Study Guide: A Nanobody on the PUA Domain-Containing Protein of Thermoprotei

The binder covers a patch of mixed character: an exposed tryptophan on a strand, greasy side chains beside it, and charged loops around the edge. The target is a PUA domain-containing protein from Thermoprotei, and the binder is a nanobody. Whether any design here truly binds is unknown: the structures are computer models, and each verdict on binding is read from those models, not from an experiment.

Target sequence: MQIKREKPSKFELIQLKSVIAYQFGKEAVESIFKSNNSIEVSRYSTGRIRTVYINGEEALYFNPKIGLFSLSMYGASLIFPSIPKETKRIAVITEVFENYTKKTLLAPAVAWSTNDIRDGDEVFIVNENGELLALGKALLCHEEIKKIKRGKVALIKRKR
Starting nanobody: EVQLVESGGGLVQAGGSLRLSCAASGSISDAQPLGWYRQAPGKQRVVVASILINGNLYYSNSVKGRFTISRDNAKNTVYLQMNSLKPEDTAVYYCWLFFGPPNNYWGQGTQVTVSS

Structure prediction before any mutation:
Amino acid sequence: MQIKREKPSKFELIQLKSVIAYQFGKEAVESIFKSNNSIEVSRYSTGRIRTVYINGEEALYFNPKIGLFSLSMYGASLIFPSIPKETKRIAVITEVFENYTKKTLLAPAVAWSTNDIRDGDEVFIVNENGELLALGKALLCHEEIKKIKRGKVALIKRKR
Amino acid sequence: EVQLVESGGGLVQAGGSLRLSCAASGSISDAQPLGWYRQAPGKQRVVVASILINGNLYYSNSVKGRFTISRDNAKNTVYLQMNSLKPEDTAVYYCWLFFGPPNNYWGQGTQVTVSS
Repeated sequence: MQIKREKPSKFELIQLKSVIAYQFGKEAVESIFKSNNSIEVSRYSTGRIRTVYINGEEALYFNPKIGLFSLSMYGASLIFPSIPKETKRIAVITEVFENYTKKTLLAPAVAWSTNDIRDGDEVFIVNENGELLALGKALLCHEEIKKIKRGKVALIKRKR
Repeated sequence: EVQLVESGGGLVQAGGSLRLSCAASGSISDAQPLGWYRQAPGKQRVVVASILINGNLYYSNSVKGRFTISRDNAKNTVYLQMNSLKPEDTAVYYCWLFFGPPNNYWGQGTQVTVSS
């Protein structure tokens, strides 16, 4: 069954830009909403936006409970090169992460994190040099990550 | 900008010891994580030892029990004590300091050669 896709309304486009700017910054908005990008949405039965498609590919998923987006790996590829290096990153020790099979990122694997991270944020999981490895959801803010010796730091949502 | 200069490398017989130093041009008090990486001929640069953001020490399995990382903030220096050296430890050793993105600094490296 094919999911109906349609262009967002002018009002919805403003809402999309506002939420994306809040979560990922203005550079993410600029990358997603380039004039040559095709933007479509699918909807929940309630009429609320469900999925944002950029050039025919799933890019962002709306969570109506919290009013925020999570990213597909494609969506991440569109915005990650453009956003500042200080934005929403948790770095891991590459050697540890290569064979990592758990669904949660634990403190012993964490090398560093950016200071903008808050509990519940969509985050980029990167290697020590900042290269993208995975997507996650922060379970702790940056200050907690700096202090925690053992325990869960983030959920791992998607790996490259 | 911070400049890093490694020293203490050289030629040593297997079973011997070396102590590497990484002198920073500025304060390292806010550098965390920090660590040592190495690159053997024809291989990628890989972690050897690190002091992580939370202060925990990480050692790769190949060096655990033989190498010890430390720092001296008063001297702006990071150390790697390397004991029981093996020919497999032959590599260029690089110091790495992280002050928060994008402040990611590498030294020029010091050669360690372990003869059998």

Residues are numbered sequentially along each chain, not by an antibody scheme. On the target, A111, W112 and S113 form the central strand. I93, E95 and V96 lie to one side, I148 and K149 to another, and K85, E86, E128 and N129 on nearby loops. In the starting model, the binder's CDR2 spans I93 to K149, while P33, W96, F98 and P101 gather around W112. Each mutant below is compared with the running best, which is at first the starting nanobody.

1. Does the P33V, P101M mutant, with one change in CDR1 and one in CDR3, represent an improvement in binding to the target?
Result: No; predicted binding is neither better nor worse, and the running best stays. P33 packs against target A111 and W112, and V33 only grazes them. M101 keeps all of P101's contacts, with K85, E86, W112 and T114. One hydrophobic side chain replaces another at both sites, which probably explains the small effect.

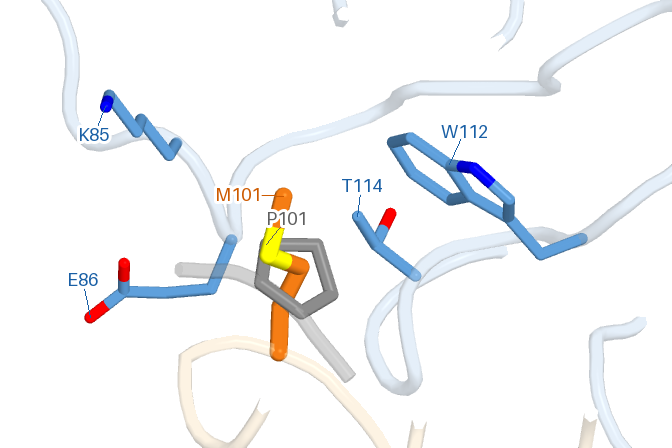
P101M in close-up, with the old side chain gray, the new one orange, and target residues K85, E86, W112 and T114 blue. Throughout, dashed lines are the polar contacts of just the one model drawn; the text goes by what most predictions agree on, which may be fewer bonds.

2. Is the G55L mutant, changed in CDR2, a poorer binder of the target than the running best?
Result: No, it is predicted to be an equivalent binder, and it is not carried forward. G55 makes only slight contact with target K149, and so does L55. The added hydrophobic bulk seems to find nothing to pack against.

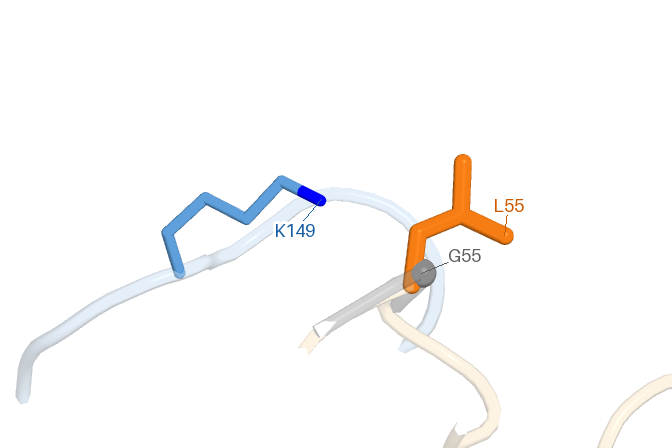
G55L in close-up beside target K149.

3. Do I53L in CDR2 and F98L in CDR3 together improve binding, or are they a liability?
Result: They're a large predicted liability, so the running best is unchanged. L53 keeps the backbone H-bond to target A111 and the packing on W112 and K146, but loses I53's packing on A111. L98 still packs on W112, as F98 did. Elsewhere, P33 loses A111, and P101 loses K85 and E86. These losses point the right way, but they don't fully explain so large a drop, nor show which change matters more.

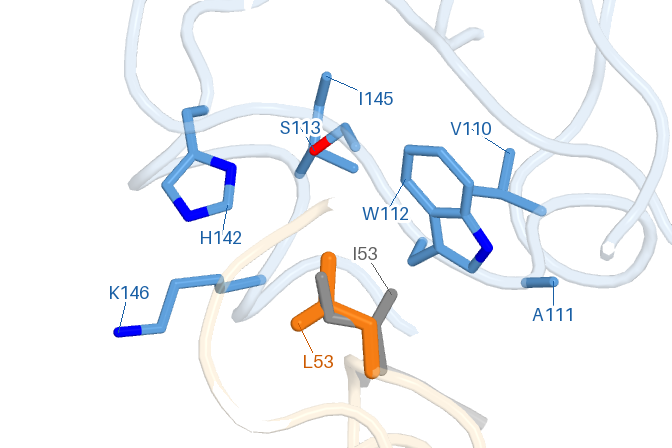
I53L in close-up, with target residues V110, A111, W112, S113, H142, I145 and K146.

4. What are L52R and Y58F, both in CDR2, likely to do to binding?
Result: Likely diminish it, and by a wide margin; the running best stays. L52 packs on target I93. R52 does too, and adds packing and an H-bond at P108. Y58 packs on I93 and V96 and H-bonds to E95; F58 keeps the packing but, lacking the hydroxyl, loses the H-bond. That lost polar link may outweigh what R52 gains, though the pair can't be separated.

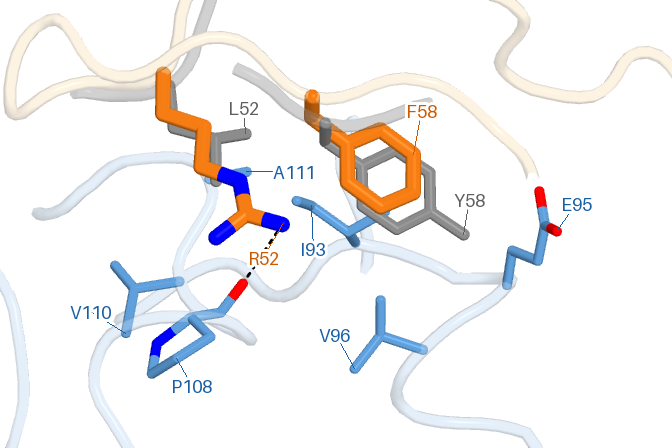
L52R and Y58F in close-up, with target residues I93, E95, V96, P108, V110 and A111.

5. Does the N54D, Y58F mutant, with both changes in CDR2, represent an improvement in binding to the target?
Result: No, a large predicted regression, and it is set aside. In the running best, N54's side chain H-bonds to the backbone of target I148, its backbone H-bonds to K149, and Y58 H-bonds to E95. The model can't place this mutant reliably, so there are no new contacts to read. D54 swaps a neutral amide for a negative charge, which may suit this spot poorly, but Y58F could also contribute.

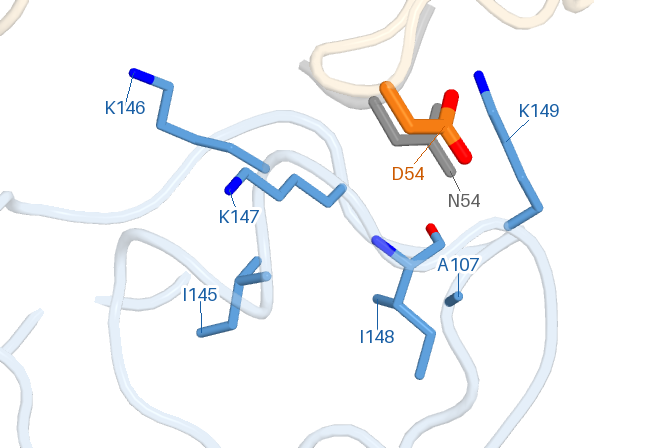
N54D laid onto the earlier design's pose, with target residues A107, I145, K146, K147, I148 and K149.

6. Is the N54Y mutant, changed at that same CDR2 position, a poorer binder of the target than the running best?
Result: Yes, a far poorer binder by prediction, so the running best holds. N54 again starts with its side-chain H-bond to the backbone of target I148 and its backbone H-bond to K149. With Y54, the model again finds no dependable placement. Tyrosine is much larger and has no amide, so the likely inference is that this site needs a compact amide.

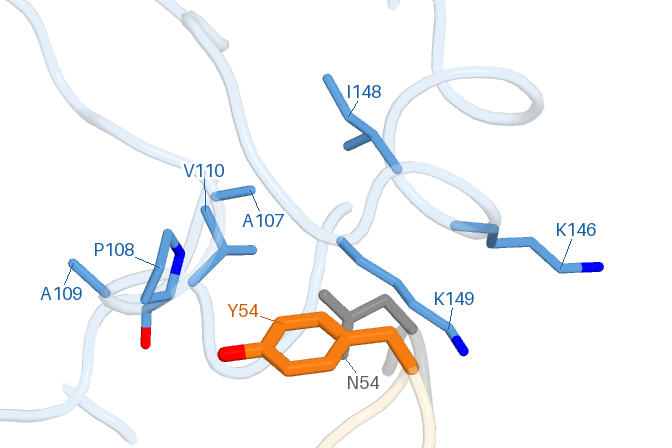
N54Y in close-up, with target residues A107, P108, A109, V110, K146, I148 and K149.

7. Do N56D in CDR2 and N104H in CDR3 improve binding, or are they a liability?
Result: They're a predicted liability, and the running best stays. N56's side chain H-bonds to the backbone of target K149; D56 instead packs on K149 and forms a salt bridge with it. N104 only brushes E128 and N129, while H104 packs on N129. On paper these contacts look no weaker, so they don't explain the loss. An attractive opposite charge is evidently no guarantee of a better prediction.

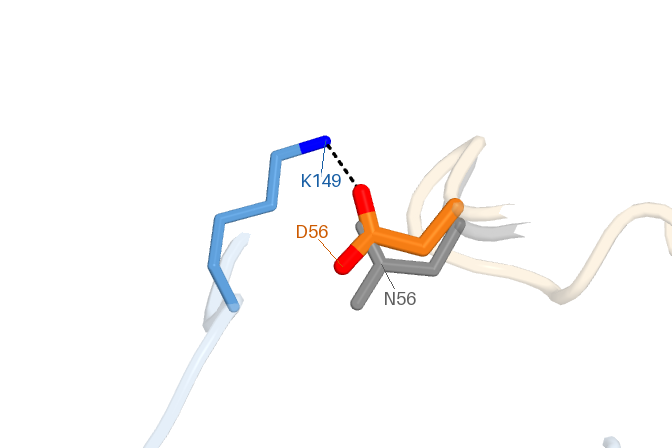
N56D in close-up beside target K149.

8. What are P33A in CDR1 and G100M in CDR3 likely to do to binding?
Result: Likely enhance it; this mutant becomes the running best. P33 packs on target A111 and W112, while A33 lightly touches A111 alone. G100 has no steady contact, but M100 packs on T114. Nearby, Q32 now packs on W112 and H-bonds to the backbone of S113, and L52 reaches V110, while P101 lets go of K85 and W112. The smaller A33 may leave room for Q32, though G100M shares any credit.

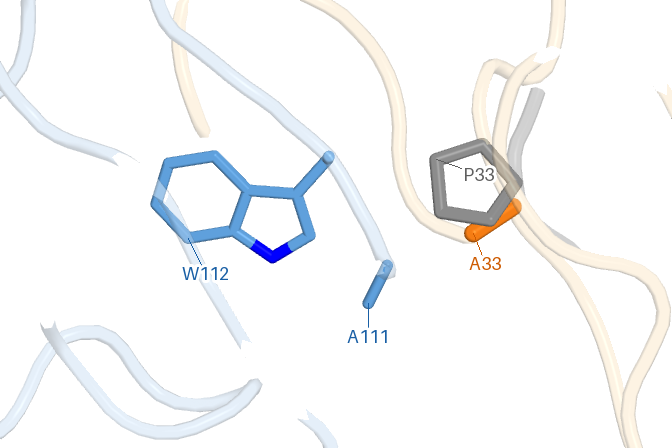
P33A in close-up, with target residues A111 and W112.

9. Does the F98G mutant, changed in CDR3, represent an improvement in binding to the target?
Result: Yes, a predicted improvement, and it is carried forward as the running best. F98 packs on target W112, whereas G98 scarcely meets it. Its neighbor F99 now packs on E86, W112 and T114. L52 loses V110 and A111, and M100 loses T114. Removing one bulky ring probably lets the next one settle against the target.

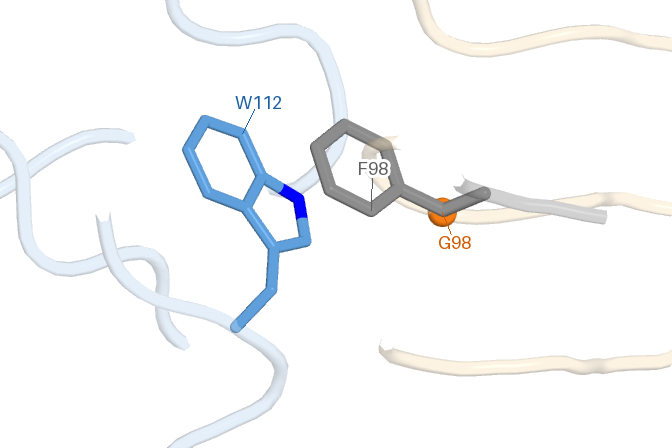
F98G in close-up beside target W112.

10. Is the F99M, N104Y mutant, with both changes in CDR3, a poorer binder of the target than the running best?
Result: Yes, a poorer binder by prediction, and it goes no further. F99 packs on target E86, W112 and T114; M99 holds none of them steadily. N104 packs on W112 and H-bonds both to it and to the backbone of E128. Y104 packs on W112, N129 and G130 but makes neither H-bond. Y58 also loses its H-bond to E95. The loss of F99's aromatic ring is one plausible cause, alongside the lost H-bonds.

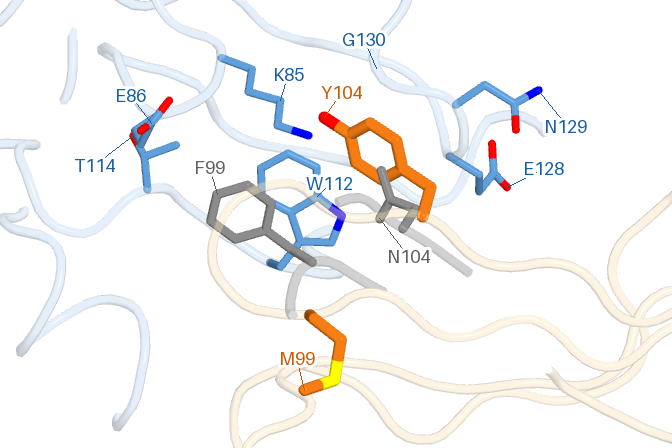
N104Y and F99M in close-up, with target residues K85, E86, W112, T114, E128, N129 and G130.

11. Do F99V and N104V, at the same two CDR3 positions, improve binding, or are they a liability?
Result: They're a predicted liability, so the running best remains. V99 loses F99's steady packing on target E86, W112 and T114. V104 still packs on W112 but, with no polar group, can't replace N104's H-bonds to W112 and the E128 backbone. P101 and P102 pick up contacts, yet Y58 loses I93 and E95. Two hydrophobic stand-ins appear unable to do the work of a ring and an amide.

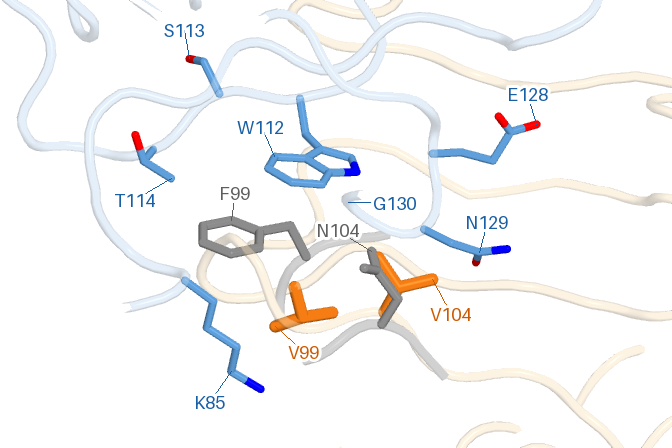
N104V and F99V in close-up, with target residues K85, W112, S113, T114, E128, N129 and G130.

12. What are N56Q in CDR2 and P101R in CDR3 likely to do to binding?
Result: Likely enhance it; this mutant is the new running best. N56 now barely reaches target K149, while Q56 packs on it. P101 has no steady contact, and R101 only skims E86 and N115. Glutamine is longer than asparagine but still neutral and polar, which may explain its better reach. The share owed to P101R is unknown.

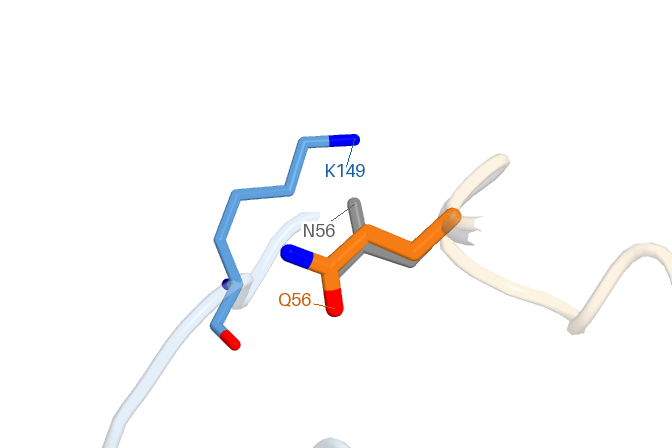
N56Q in close-up beside target K149.

13. Does the Q32T, N54E mutant, with changes in CDR1 and CDR2, represent an improvement in binding to the target?
Result: No, a large predicted regression, and the running best stands. Q32 packs on target W112 and H-bonds to N115 and the S113 backbone. N54 H-bonds to the I148 backbone through its side chain and to K149 through its backbone, and also packs on K149. No reliable placement emerges for the mutant. T32 is shorter and E54 is longer and charged, so either could upset these contacts.

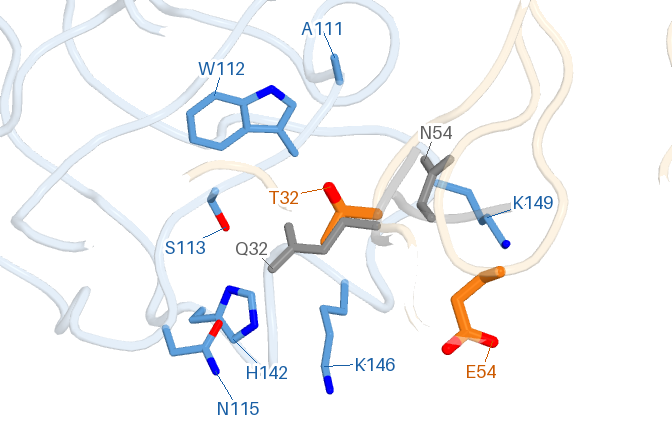
N54E and Q32T laid onto the earlier design's pose, with target residues A111, W112, S113, N115, H142, K146 and K149.

14. Is the Y58T, F99R mutant, changed in CDR2 and CDR3, a poorer binder of the target than the running best?
Result: Yes, a poorer binder by prediction, and it is not kept. Y58 packs on target I93 and V96 and H-bonds to E95; T58 has no steady contact. F99 packs on E86, W112 and T114, but R99 just brushes W112. V47's backbone gains an H-bond to E95, and Q56 gains one to the K149 backbone. These probably don't make up for two lost aromatic rings.

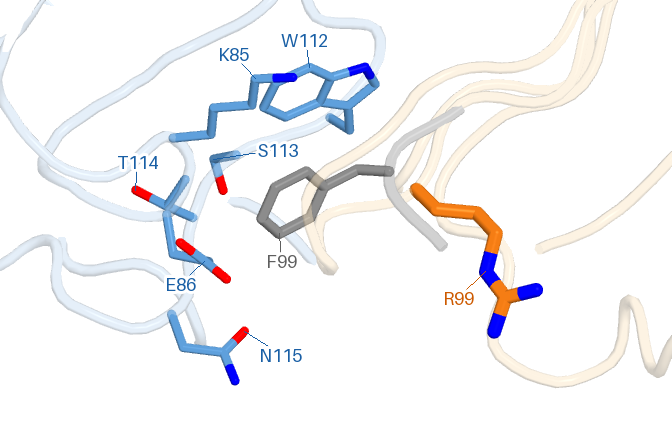
F99R in close-up, with target residues K85, E86, W112, S113, T114 and N115.

15. Do G98F and N104S, both in CDR3, improve binding, or are they a liability?
Result: They're a large predicted liability, leaving the running best in place. F98 packs on target W112, where G98 barely did, but F99 loses E86. N104 packs on W112 and N129 and H-bonds to W112 and the E128 backbone; S104 has no steady contact. Serine is polar but shorter, so it may not reach. Restoring the ring at 98 could also contribute by crowding F99.

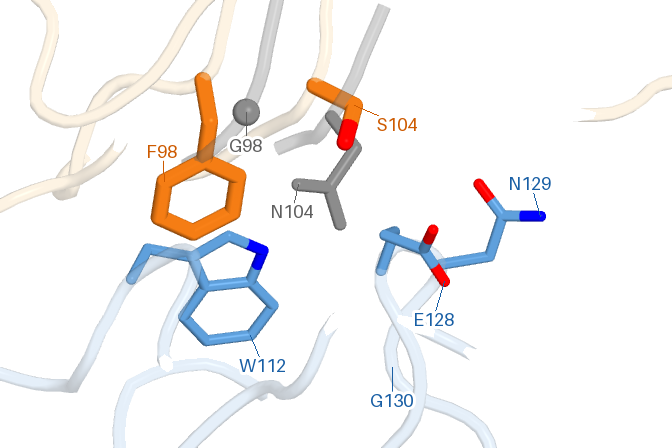
N104S and G98F in close-up, with target residues W112, E128, N129 and G130.

16. What are Q32M in CDR1 and G55A in CDR2 likely to do to binding?
Result: Likely diminish it, by a large margin; the running best stays. Q32 packs on target W112 and H-bonds to N115 and the S113 backbone. M32 packs on W112 and H142 but makes neither H-bond. A55, like G55, only grazes K149. The loss of Q32's polar amide is the likelier cause, though G55A isn't tested alone.

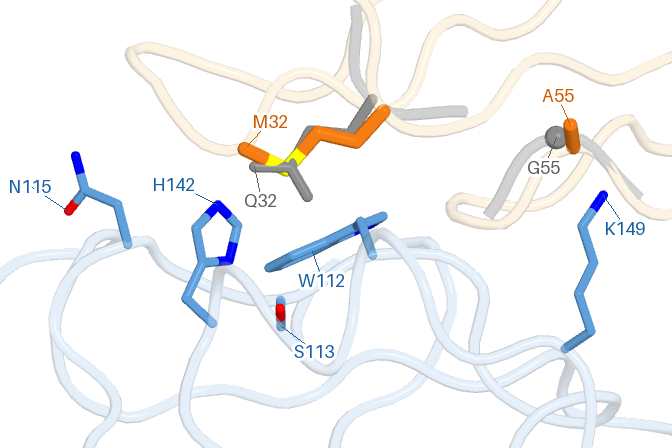
Q32M and G55A in close-up, with target residues W112, S113, N115, H142 and K149.

17. Does the F99Y, P102A mutant, with both changes in CDR3, represent an improvement in binding to the target?
Result: No; predicted binding is neither better nor worse, so the running best is kept. Y99 still packs on target W112 and T114 but gives up F99's contact with E86. A102 keeps P102's packing on E86 and adds K85. Tyrosine retains the aromatic ring, which probably helps it stand in for phenylalanine.

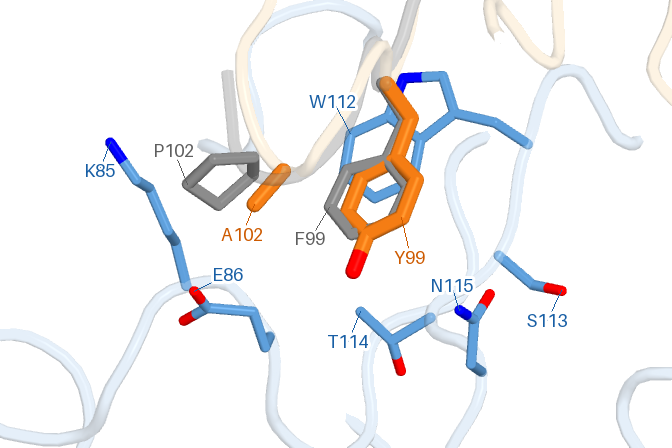
F99Y and P102A in close-up, with target residues K85, E86, W112, S113, T114 and N115.

18. Is the N54D mutant, this time a single change in CDR2, a poorer binder of the target than the running best?
Result: Yes, a far poorer binder by prediction, and it is not carried forward. N54 H-bonds to the target's I148 backbone through its side chain and to K149 through its backbone, and packs on K149. With D54, the model finds no trustworthy placement. The two side chains are close in size, so the charge or the missing amide is the probable problem.

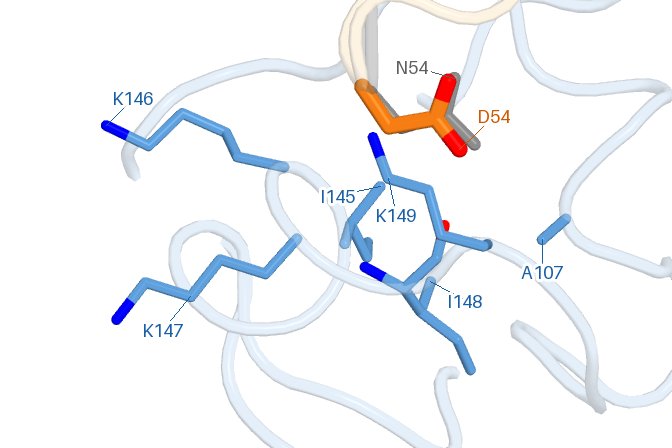
N54D laid onto the earlier design's pose, with target residues A107, I145, K146, K147, I148 and K149.

The overall best is the mutant from question 12, which carries P33A, F98G, G100M, N56Q and P101R. It is predicted to bind far better than the starting nanobody, in a confidently modelled pose.

Final nanobody: EVQLVESGGGLVQAGGSLRLSCAASGSISDAQALGWYRQAPGKQRVVVASILINGQLYYSNSVKGRFTISRDNAKNTVYLQMNSLKPEDTAVYYCWLGFMRPNNYWGQGTQVTVSS

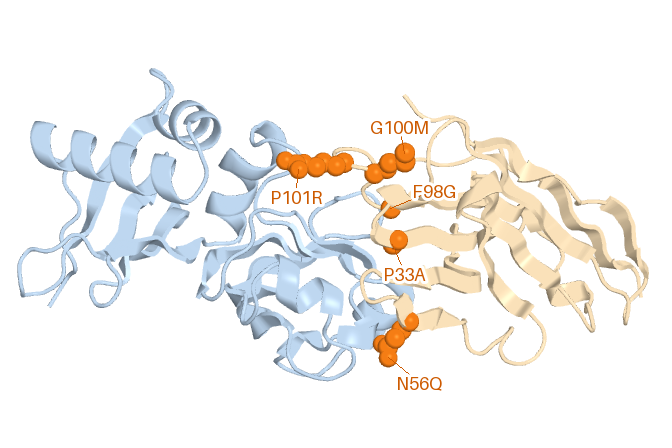
The whole final complex, with the target pale blue, the binder pale orange, and the side chains that differ from the start shown as orange spheres.

What does this target want from a binder? Around W112, the predictions favor an aromatic ring at 99, with glycine beside it at 98. F and Y both serve at 99, while M, V and R each appear in losing pairs. Position 104 favors asparagine, which H-bonds to W112 and the E128 backbone; H, Y, V and S all lose there, though always alongside another change. Q32 adds H-bonds to N115 and the S113 backbone, and neither T nor M replaces it in the pairs tried.

At the I148 and K149 edge, N54 is the clearest requirement: D and Y each fail alone, and E fails in a pair. A neutral, longer Q56 is favored over N56, with P101R sharing the credit, while D56 loses alongside N104H despite its salt bridge. On the I93, E95 and V96 side, tyrosine at 58 offers both packing and an H-bond to E95. F and T lose there, but only in combination.

Small A33 appears in a winning pair, and V33 in a neutral one. I53 bridges A111, W112 and K146, and its one replacement, L53, loses together with F98L. The predictions advise against adding charge or bulk at 54, giving up the amides at 32 and 104, or judging a change by its new contacts alone.